# Recognition of an IrrE N-terminal-like domain by a helical minibinder

The starting design was a helical minibinder of 77 residues that rested its first two helices against the strands and loops of its target, an IrrE N-terminal-like domain-containing protein. All structures and binding outcomes described here were estimated by computation, and none was measured.

Target sequence: MDIISSEVLTKLSIIATENNIIIRDNLNLMTNTPDVCFTYDKGIVMNPNFETRVAYNYRFAHEISHILYGDHDAQAVYQFSEYGKRGEELLAHKNAIRMLMSIEMPTNVNGFMEYYHVPSWLEHYADESFKSLIVTE

Starting design: PSPAQNKLAQLLLEAIPRVGPDVGRRMFRMIMDVAELSLDELARLLDELEEVASEADKPVVREVKRRFREAREAEES

Backbone model:
């Protein structure tokens, strides 16, 4: 079970609320049921029982990113996938990384990757996001 | 949420990719409210959903209704 930072969770929840995103995280769903985003209706169902290595707050940021930054005409429903390396799922991974780094700037990329259990194939994107954040300060 | 409410949420989540957008949107709304509605209210919403569903979607809604009834009956035993 991953450690869930209450501070990061609170900030993600505030982002969701400020953007009229409805969240349900209190359902007892099966362990093979991924988190789900309904982009048109701005709804997220998080499954705390979802059996995955990826940290809860990363997956939450990923679903928020679908709603805030995705192309709503591309698909109405997205299921979280750590293996989605193209299209809207890839875009949501990239934006989740940026969102989390903006909430709490990491000391270094390796620490960020280990803390959230970010899929390793995203390391290059995490490095780019980190460098971009330093430049804009 | 009760066991039957959780089962319905699971069933609806599995059904959404298999139905058209109008029915899927209604299923989504039911998921978001499932913990706040009684089992009878949820059953009525499923009846209404079946009535308005396209002919292609009705079988999916009927399967959800059947499995929800089974889940309700299991709570009695």
């Amino acid at each position: 079970m991953d450690i869930i930072s209450s501070e990061v969770l609170t900030k993600l929840s505030i982002i969701a609320t400020e953007n009229n995103i409805i969240i349900r995280d209190n359902l007892n769903l099966m362990t093979n049921t991924p988190d789900v985003c309904f982009t048109y209706d701005k709804g997220i169902v998080m499954n705390p029982n979802f059996e995955t290595r990826v940290a809860y707050n990363y997956r939450f940021a990923h679903e928020i990113s679908h709603i805030l930054y995705g192309d709503h005409d591309a698909q109405a429903v997205y299921q979280f996938s750590e293996y989605g390396k193209r299209g809207e799922e890839l875009l949501a991974h990239k934006n989740a990384i940026r969102m989390l780094m903006s909430i709490e700037m990491p000391t270094n990329v390796n620490g960020f990757m280990e803390y959230y259990h970010v899929p390793s194939w995203l390391e290059h994107y995490a490095d780019e996001s980190f460098k971009s954040l330093i430049v804009t300060e | 949420p009760s066991p039957a409410q959780n089962k319905l949420a699971q069933l609806l989540l599995e059904a959404i990719p298999r139905v058209g957008p109008d029915v899927g949107r209604r299923m989504f709304r039911m998921i978001m409210d499932v913990a706040e509605l009684s089992l009878d209210e949820l059953a009525r919403l499923l009846d209404e959903l079946e009535e308005v569903a396209s002919e292609a979607d009705k079988p999916v809604v009927r399967e959800v209704k059947r499995r929800f009834r089974e889940a309700r009956e299991a709570e009695e035993s």

Helix 1 ran along a target loop. Binder N6 hydrogen-bonded to the backbone of target N28, binder A9 lay against target L27, and binder Q10 formed hydrogen bonds with target M30 and T33. Further along, binder L13 and I16 reached nonpolar strand residues, including target F38. From helix 2, binder R25 and R29 formed salt bridges with target D41, binder F28 covered target F38, D41 and G43, and binder M32 met target I22 and R24.

## N6->V

The predicted effect of N6->V, relative to the starting design, was to reduce binding. In helix 1, binder N6 had leaned on target N28 and hydrogen-bonded to its backbone. Valine, whose side chain cannot form such a bond, lay against target L27 instead, and binder A9 lost its own contact with that leucine. The nonpolar contact was probably a poor exchange for the polar one, and the change was dropped.

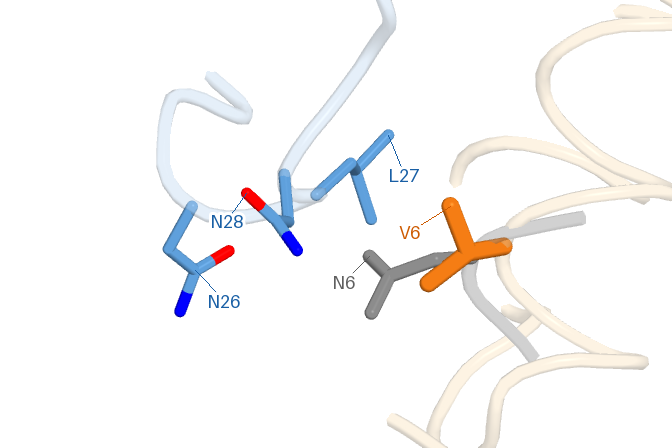
Binder N6->V beside target N26, L27 and N28, with the old side chain in gray, the new one in orange and the target's residues in blue. Dashes in these pictures mark polar contacts in a single prediction; the text follows the consensus of the predictions, so the two can differ.

## Q10->L/R29->D

Relative to the best design so far, Q10->L/R29->D greatly weakened the predicted association. Binder Q10 had hydrogen-bonded to target T33 and the backbone of target M30, while binder R29 had paired with target D41. The variant could not be placed reliably on the target, so its new contacts were unknown. Leucine lacks the hydrogen-bonding amide, and aspartate would bring a negative charge toward target D41. Either or both could have been responsible, and neither was kept.

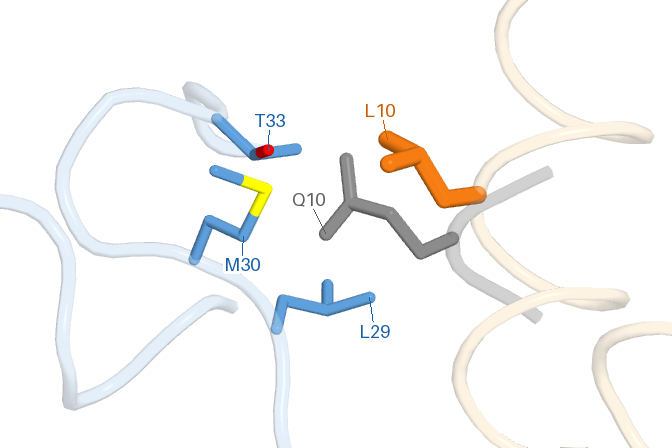
The binder change Q10->L, shown with target L29, M30 and T33.

## L13->Q

The L13->Q mutant was expected to bind less avidly than the best design so far. Binder L13, in helix 1, had nestled among target L29, V36 and F38. Glutamine still met target L29, but traded the two strand residues for target T33 and a hydrogen bond to the backbone of target P34. That bond apparently did not repay the loss of hydrophobic packing, and leucine was retained.

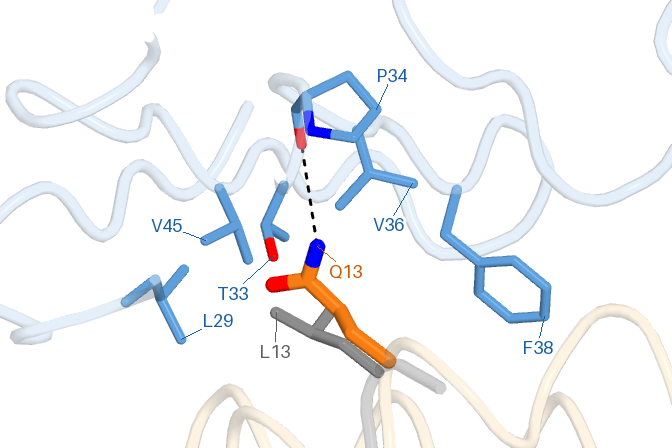
Binder L13->Q among target L29, T33, P34, V36, F38 and V45.

## P21->A/D22->R

With P21->A/D22->R, the modelled hold on the target was essentially unchanged. Neither of these helix 2 positions made lasting contact with the target before or after, which may explain why removing a proline and reversing a charge mattered so little. The pair was not carried forward.

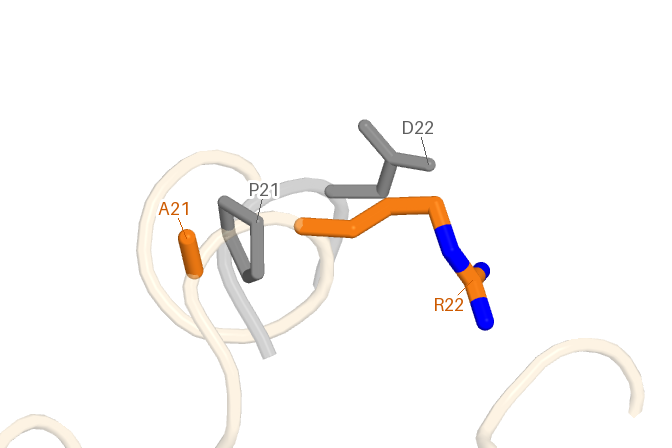
Binder P21->A/D22->R, with no target residue near enough to be drawn.

## Q10->V

There was reason to expect that Q10->V would make binding much weaker. Binder Q10 had stretched across target L29 and M30 while hydrogen-bonding to the loop. The short, branched valine only grazed target N28 and L29, and binder L13 also lost contact with target V36. Made alone, this change suggested that the reach and amide of glutamine helped to seat helix 1. It was discarded.

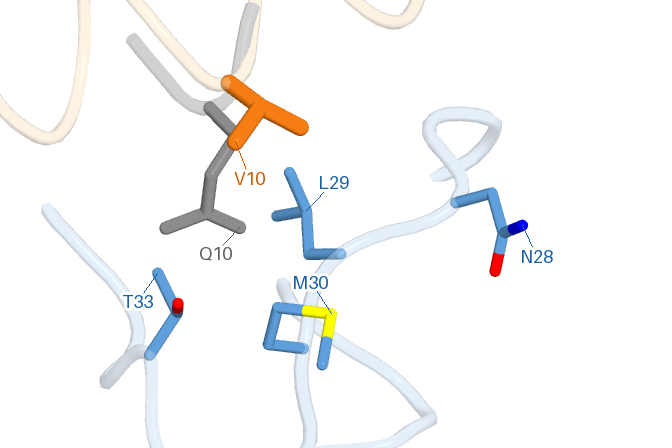
Binder Q10->V next to target N28, L29, M30 and T33.

## P1->I

With P1->I, the computed association seemed to deteriorate. Proline at the binder's N terminus had only brushed target N26 and L27, and isoleucine did the same, so the contacts did not explain the result. Proline stayed.

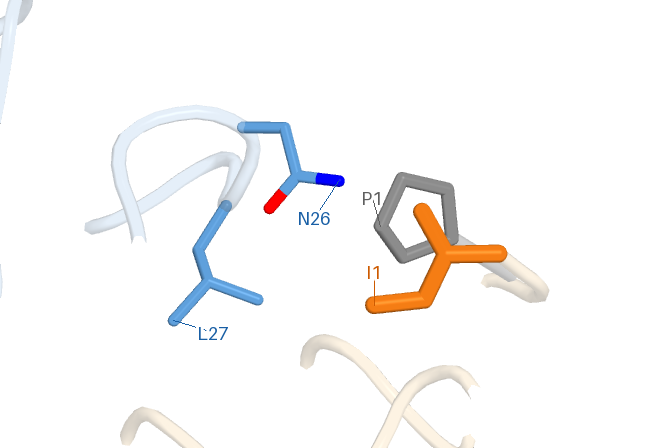
Binder P1->I near target N26 and L27.

## N6->I/Q10->Y

What N6->I/Q10->Y did to predicted binding was to reduce it sharply. Binder I6 still lay against target N28, but without the backbone hydrogen bond. Binder Y10 made only glancing contact with target N32 and T33, reproducing none of glutamine's hydrogen bonds, and binder A9 parted from target L27. The loss of helix 1's polar attachments was a plausible cause, although it could not be apportioned between the changes. Both were dropped.

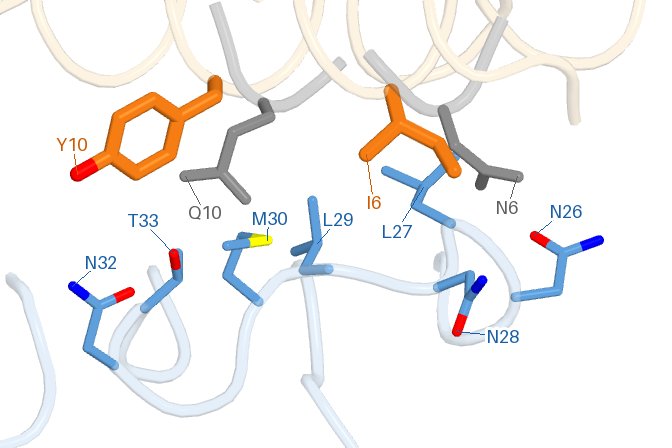
Binder N6->I/Q10->Y along target N26, L27, N28, L29, M30, N32 and T33.

## A9->M

Compared with the best design so far, A9->M weakened the modelled association. Alanine in helix 1 had rested on target L27, and methionine met the same residue without gaining another partner. The contacts gave no clear explanation, though a long side chain may have been awkward where a methyl group already reached the target. Alanine was retained.

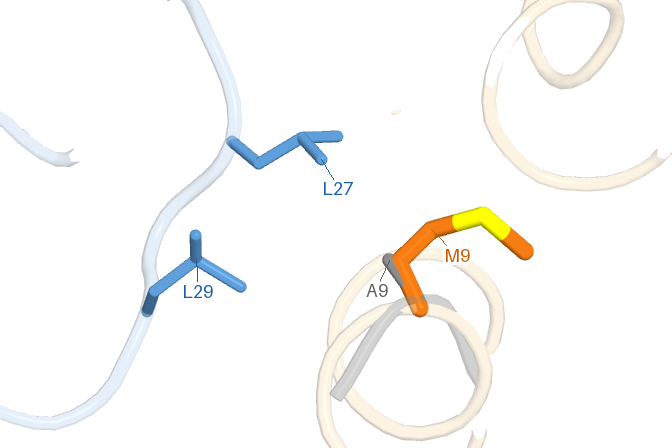
Binder A9->M with target L27 and L29.

## M32->R

The M32->R mutant was predicted to bind about as well as the best design so far. At this helix 2 position, arginine preserved the packing against target I22 and the backbone hydrogen bond to target R24. Packing against target R24 was lost, as was the salt bridge between binder R25 and target D41. Arginine's long aliphatic stem presumably stood in for much of the methionine, but the change was not adopted.

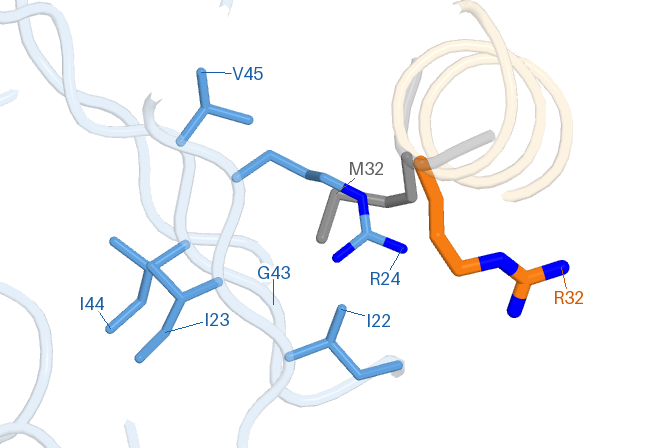
Binder M32->R beside target I22, I23, R24, G43, I44 and V45.

## G24->Q

With G24->Q, the binder's predicted hold on the target tightened. Glycine in helix 2 had made no persistent contact, whereas glutamine reached lightly to target F38, A76 and V77. Binder L13 also gained a contact with target T33. The benefit may have come from extending the interface, from replacing glycine with a residue better suited to a helix, or from both. This became the best design so far, and Q24 was carried forward.

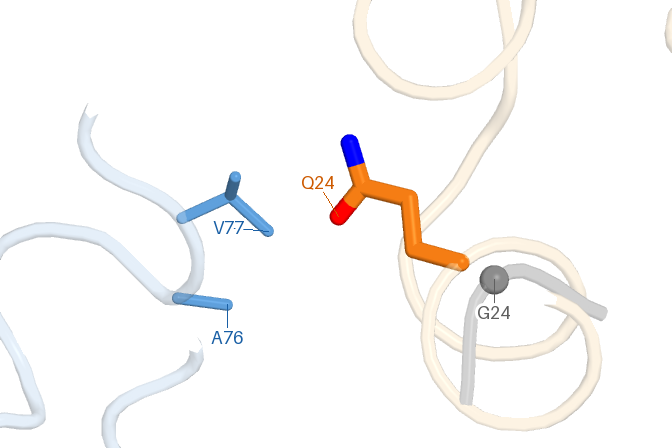
Binder G24->Q with target A76 and V77.

## I16->L/F28->G

The calculations gave reason to expect that I16->L/F28->G would make binding stronger than with G24->Q alone. In that design, binder I16 in helix 1 had met only target V77, while binder F28 in helix 2 had lain against target F38 and G43. Afterward, binder L16 engaged both target F38 and V77, and binder G28 merely skimmed target F38. Binder M32 gained packing against target F38, while binder R25 lost its salt bridge to target D41.

Removing the aromatic ring may have let neighboring side chains close around target F38, but neither change was tried alone, so the gain belonged to the pair. Both joined Q24 in the new best design so far.

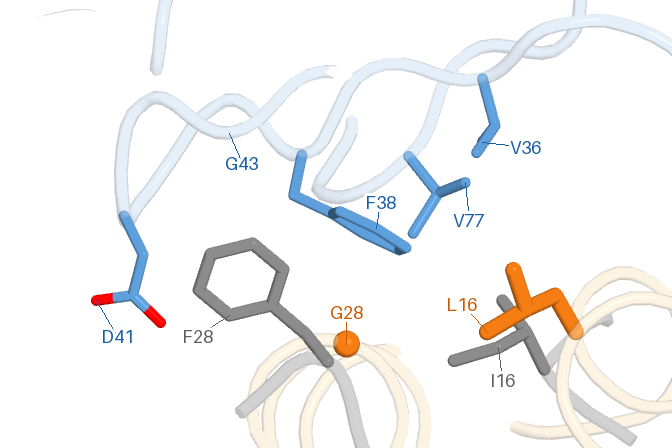
Binder I16->L/F28->G with target V36, F38, D41, G43 and V77.

## I31->V

With I31->V, the computed association seemed to hold at about the same level. Binder I31, in helix 2, had been in marginal contact with target L27, F38 and V45. The smaller valine no longer reached target F38, and binder L13 lost its contact with target V36. These differences apparently cost little, but with no clear gain, isoleucine remained.

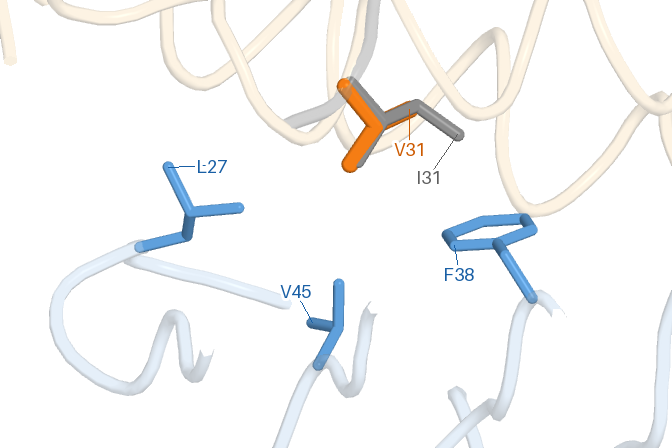
Binder I31->V near target L27, F38 and V45.

## E14->D/E51->G

The E14->D/E51->G variant did essentially nothing to predicted binding. In helix 1, shortening the acidic side chain exchanged a faint contact with target M30 for an equally faint one with target T33. Binder position 51, in helix 3, engaged the target with neither residue. Both sites appeared peripheral to recognition, and the changes were set aside.

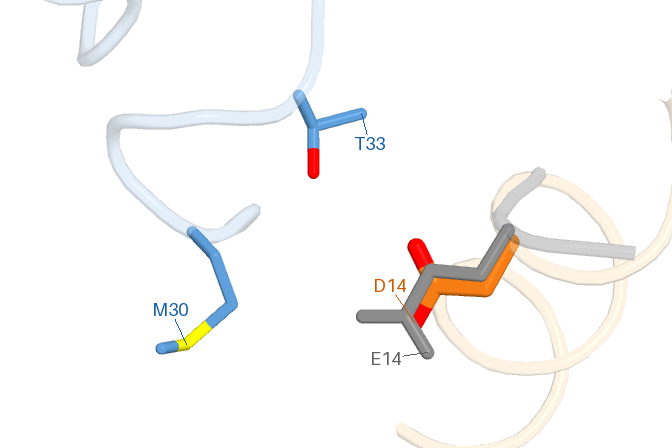
The binder change E14->D, shown with target M30 and T33.

## N6->G/Q10->R

Relative to the best design so far, N6->G/Q10->R weakened the predicted association. Glycine gave up the contact with target N28, and binder A9 again separated from target L27. Arginine was long enough to lie across target L29 and M30, but it formed neither of glutamine's hydrogen bonds. Although the two effects could not be separated, packing alone seemed an incomplete substitute for hydrogen bonding along this loop. The pair was rejected.

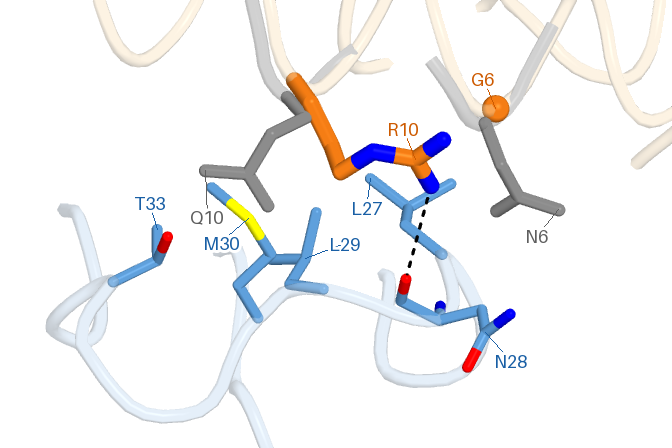
Binder N6->G/Q10->R along target L27, N28, L29, M30 and T33.

## E73->A

The E73->A mutant was expected to bind much as the best design so far did. Binder position 73 lay in helix 4, where neither glutamate nor alanine made sustained contact with the target, so its charge probably contributed little to recognition. Glutamate was left in place.

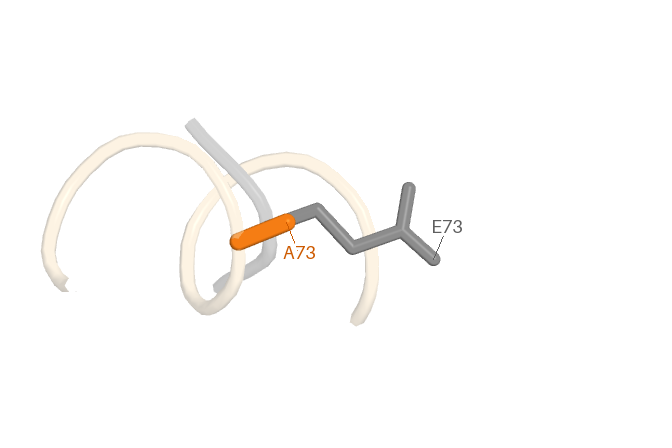
Binder E73->A, with no target residue close enough to appear.

## D33->N

With D33->N, the modelled grip on the target stayed about the same. Aspartate in helix 2 had no regular partner on the target, and the neutral asparagine only just reached target R24. So slight an encounter was presumably worth little, and the change was not kept.

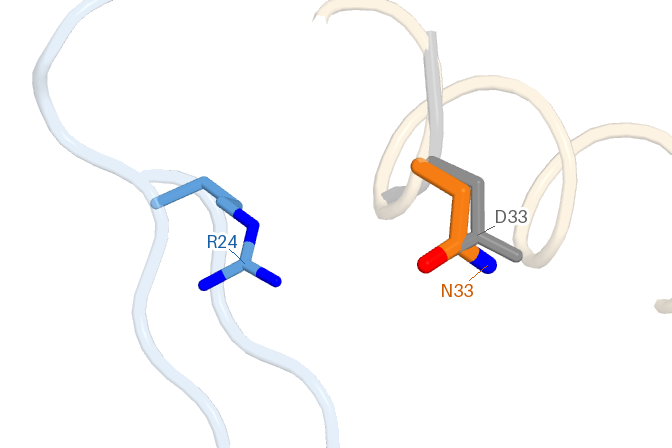
Binder D33->N beside target R24.

## D22->L

There was reason to expect that D22->L would make binding neither appreciably stronger nor weaker. Leucine, like aspartate and the earlier arginine, found no stable target contact from this helix 2 position. A hydrophobic side chain generally helps when it has a surface to bury against, and the target appeared to offer none here. Aspartate was retained.

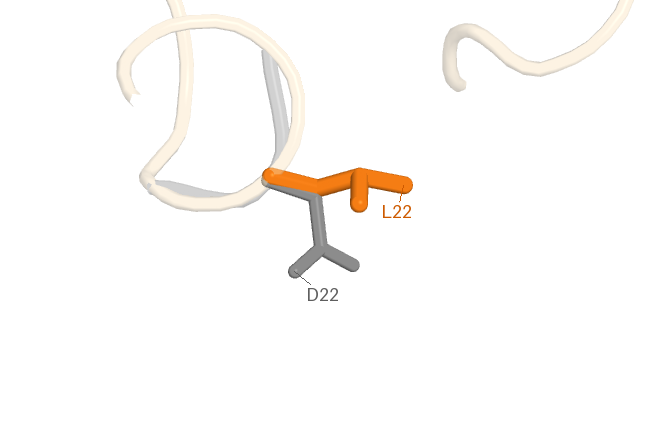
Binder D22->L, with no target residue within drawing range.

## The final design: I16->L/G24->Q/F28->G

The best design overall combined G24->Q with I16->L/F28->G. It was predicted to bind far better than the starting design, and its interface was modelled with confidence.

Final design: PSPAQNKLAQLLLEALPRVGPDVQRRMGRMIMDVAELSLDELARLLDELEEVASEADKPVVREVKRRFREAREAEES

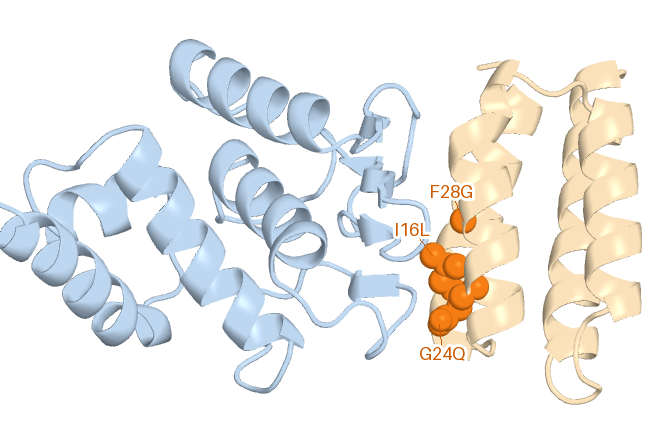
The whole final complex, with the target in pale blue, the binder in pale orange and the side chains that differ from the start as orange spheres.

## What this target wants from a binder

Along the target loop from L27 to T33, the predictions favored amide side chains able to hydrogen-bond to exposed backbone: asparagine at binder position 6 and glutamine at position 10. Every design that replaced either fared worse, and valine at position 10 was enough for a large predicted loss. Nearby, alanine was preferred to methionine at binder position 9, and proline to isoleucine at position 1, for less evident reasons.

On the nonpolar surface formed by target L29, V36, F38 and V77, the predictions favored aliphatic packing, with leucine at binder position 13 and the combination of leucine at 16 with glycine at 28. At the edge of that surface, glutamine served better than glycine at binder position 24. Position 32 accepted either methionine or arginine, both long enough to reach target I22. In the final model, binder R25 lay against target Y40, and salt bridges joined binder R29 to target D41 and binder E36 to target R24, although their individual contributions were not isolated.

The predictions thus argued against trading the binder's loop-facing amides for nonpolar groups, or placing a polar side chain at position 13, and they showed little return from changes outside the interface. They favored preserving the hydrogen bonds of helix 1 while adjusting how both helices fitted around target F38 and V77.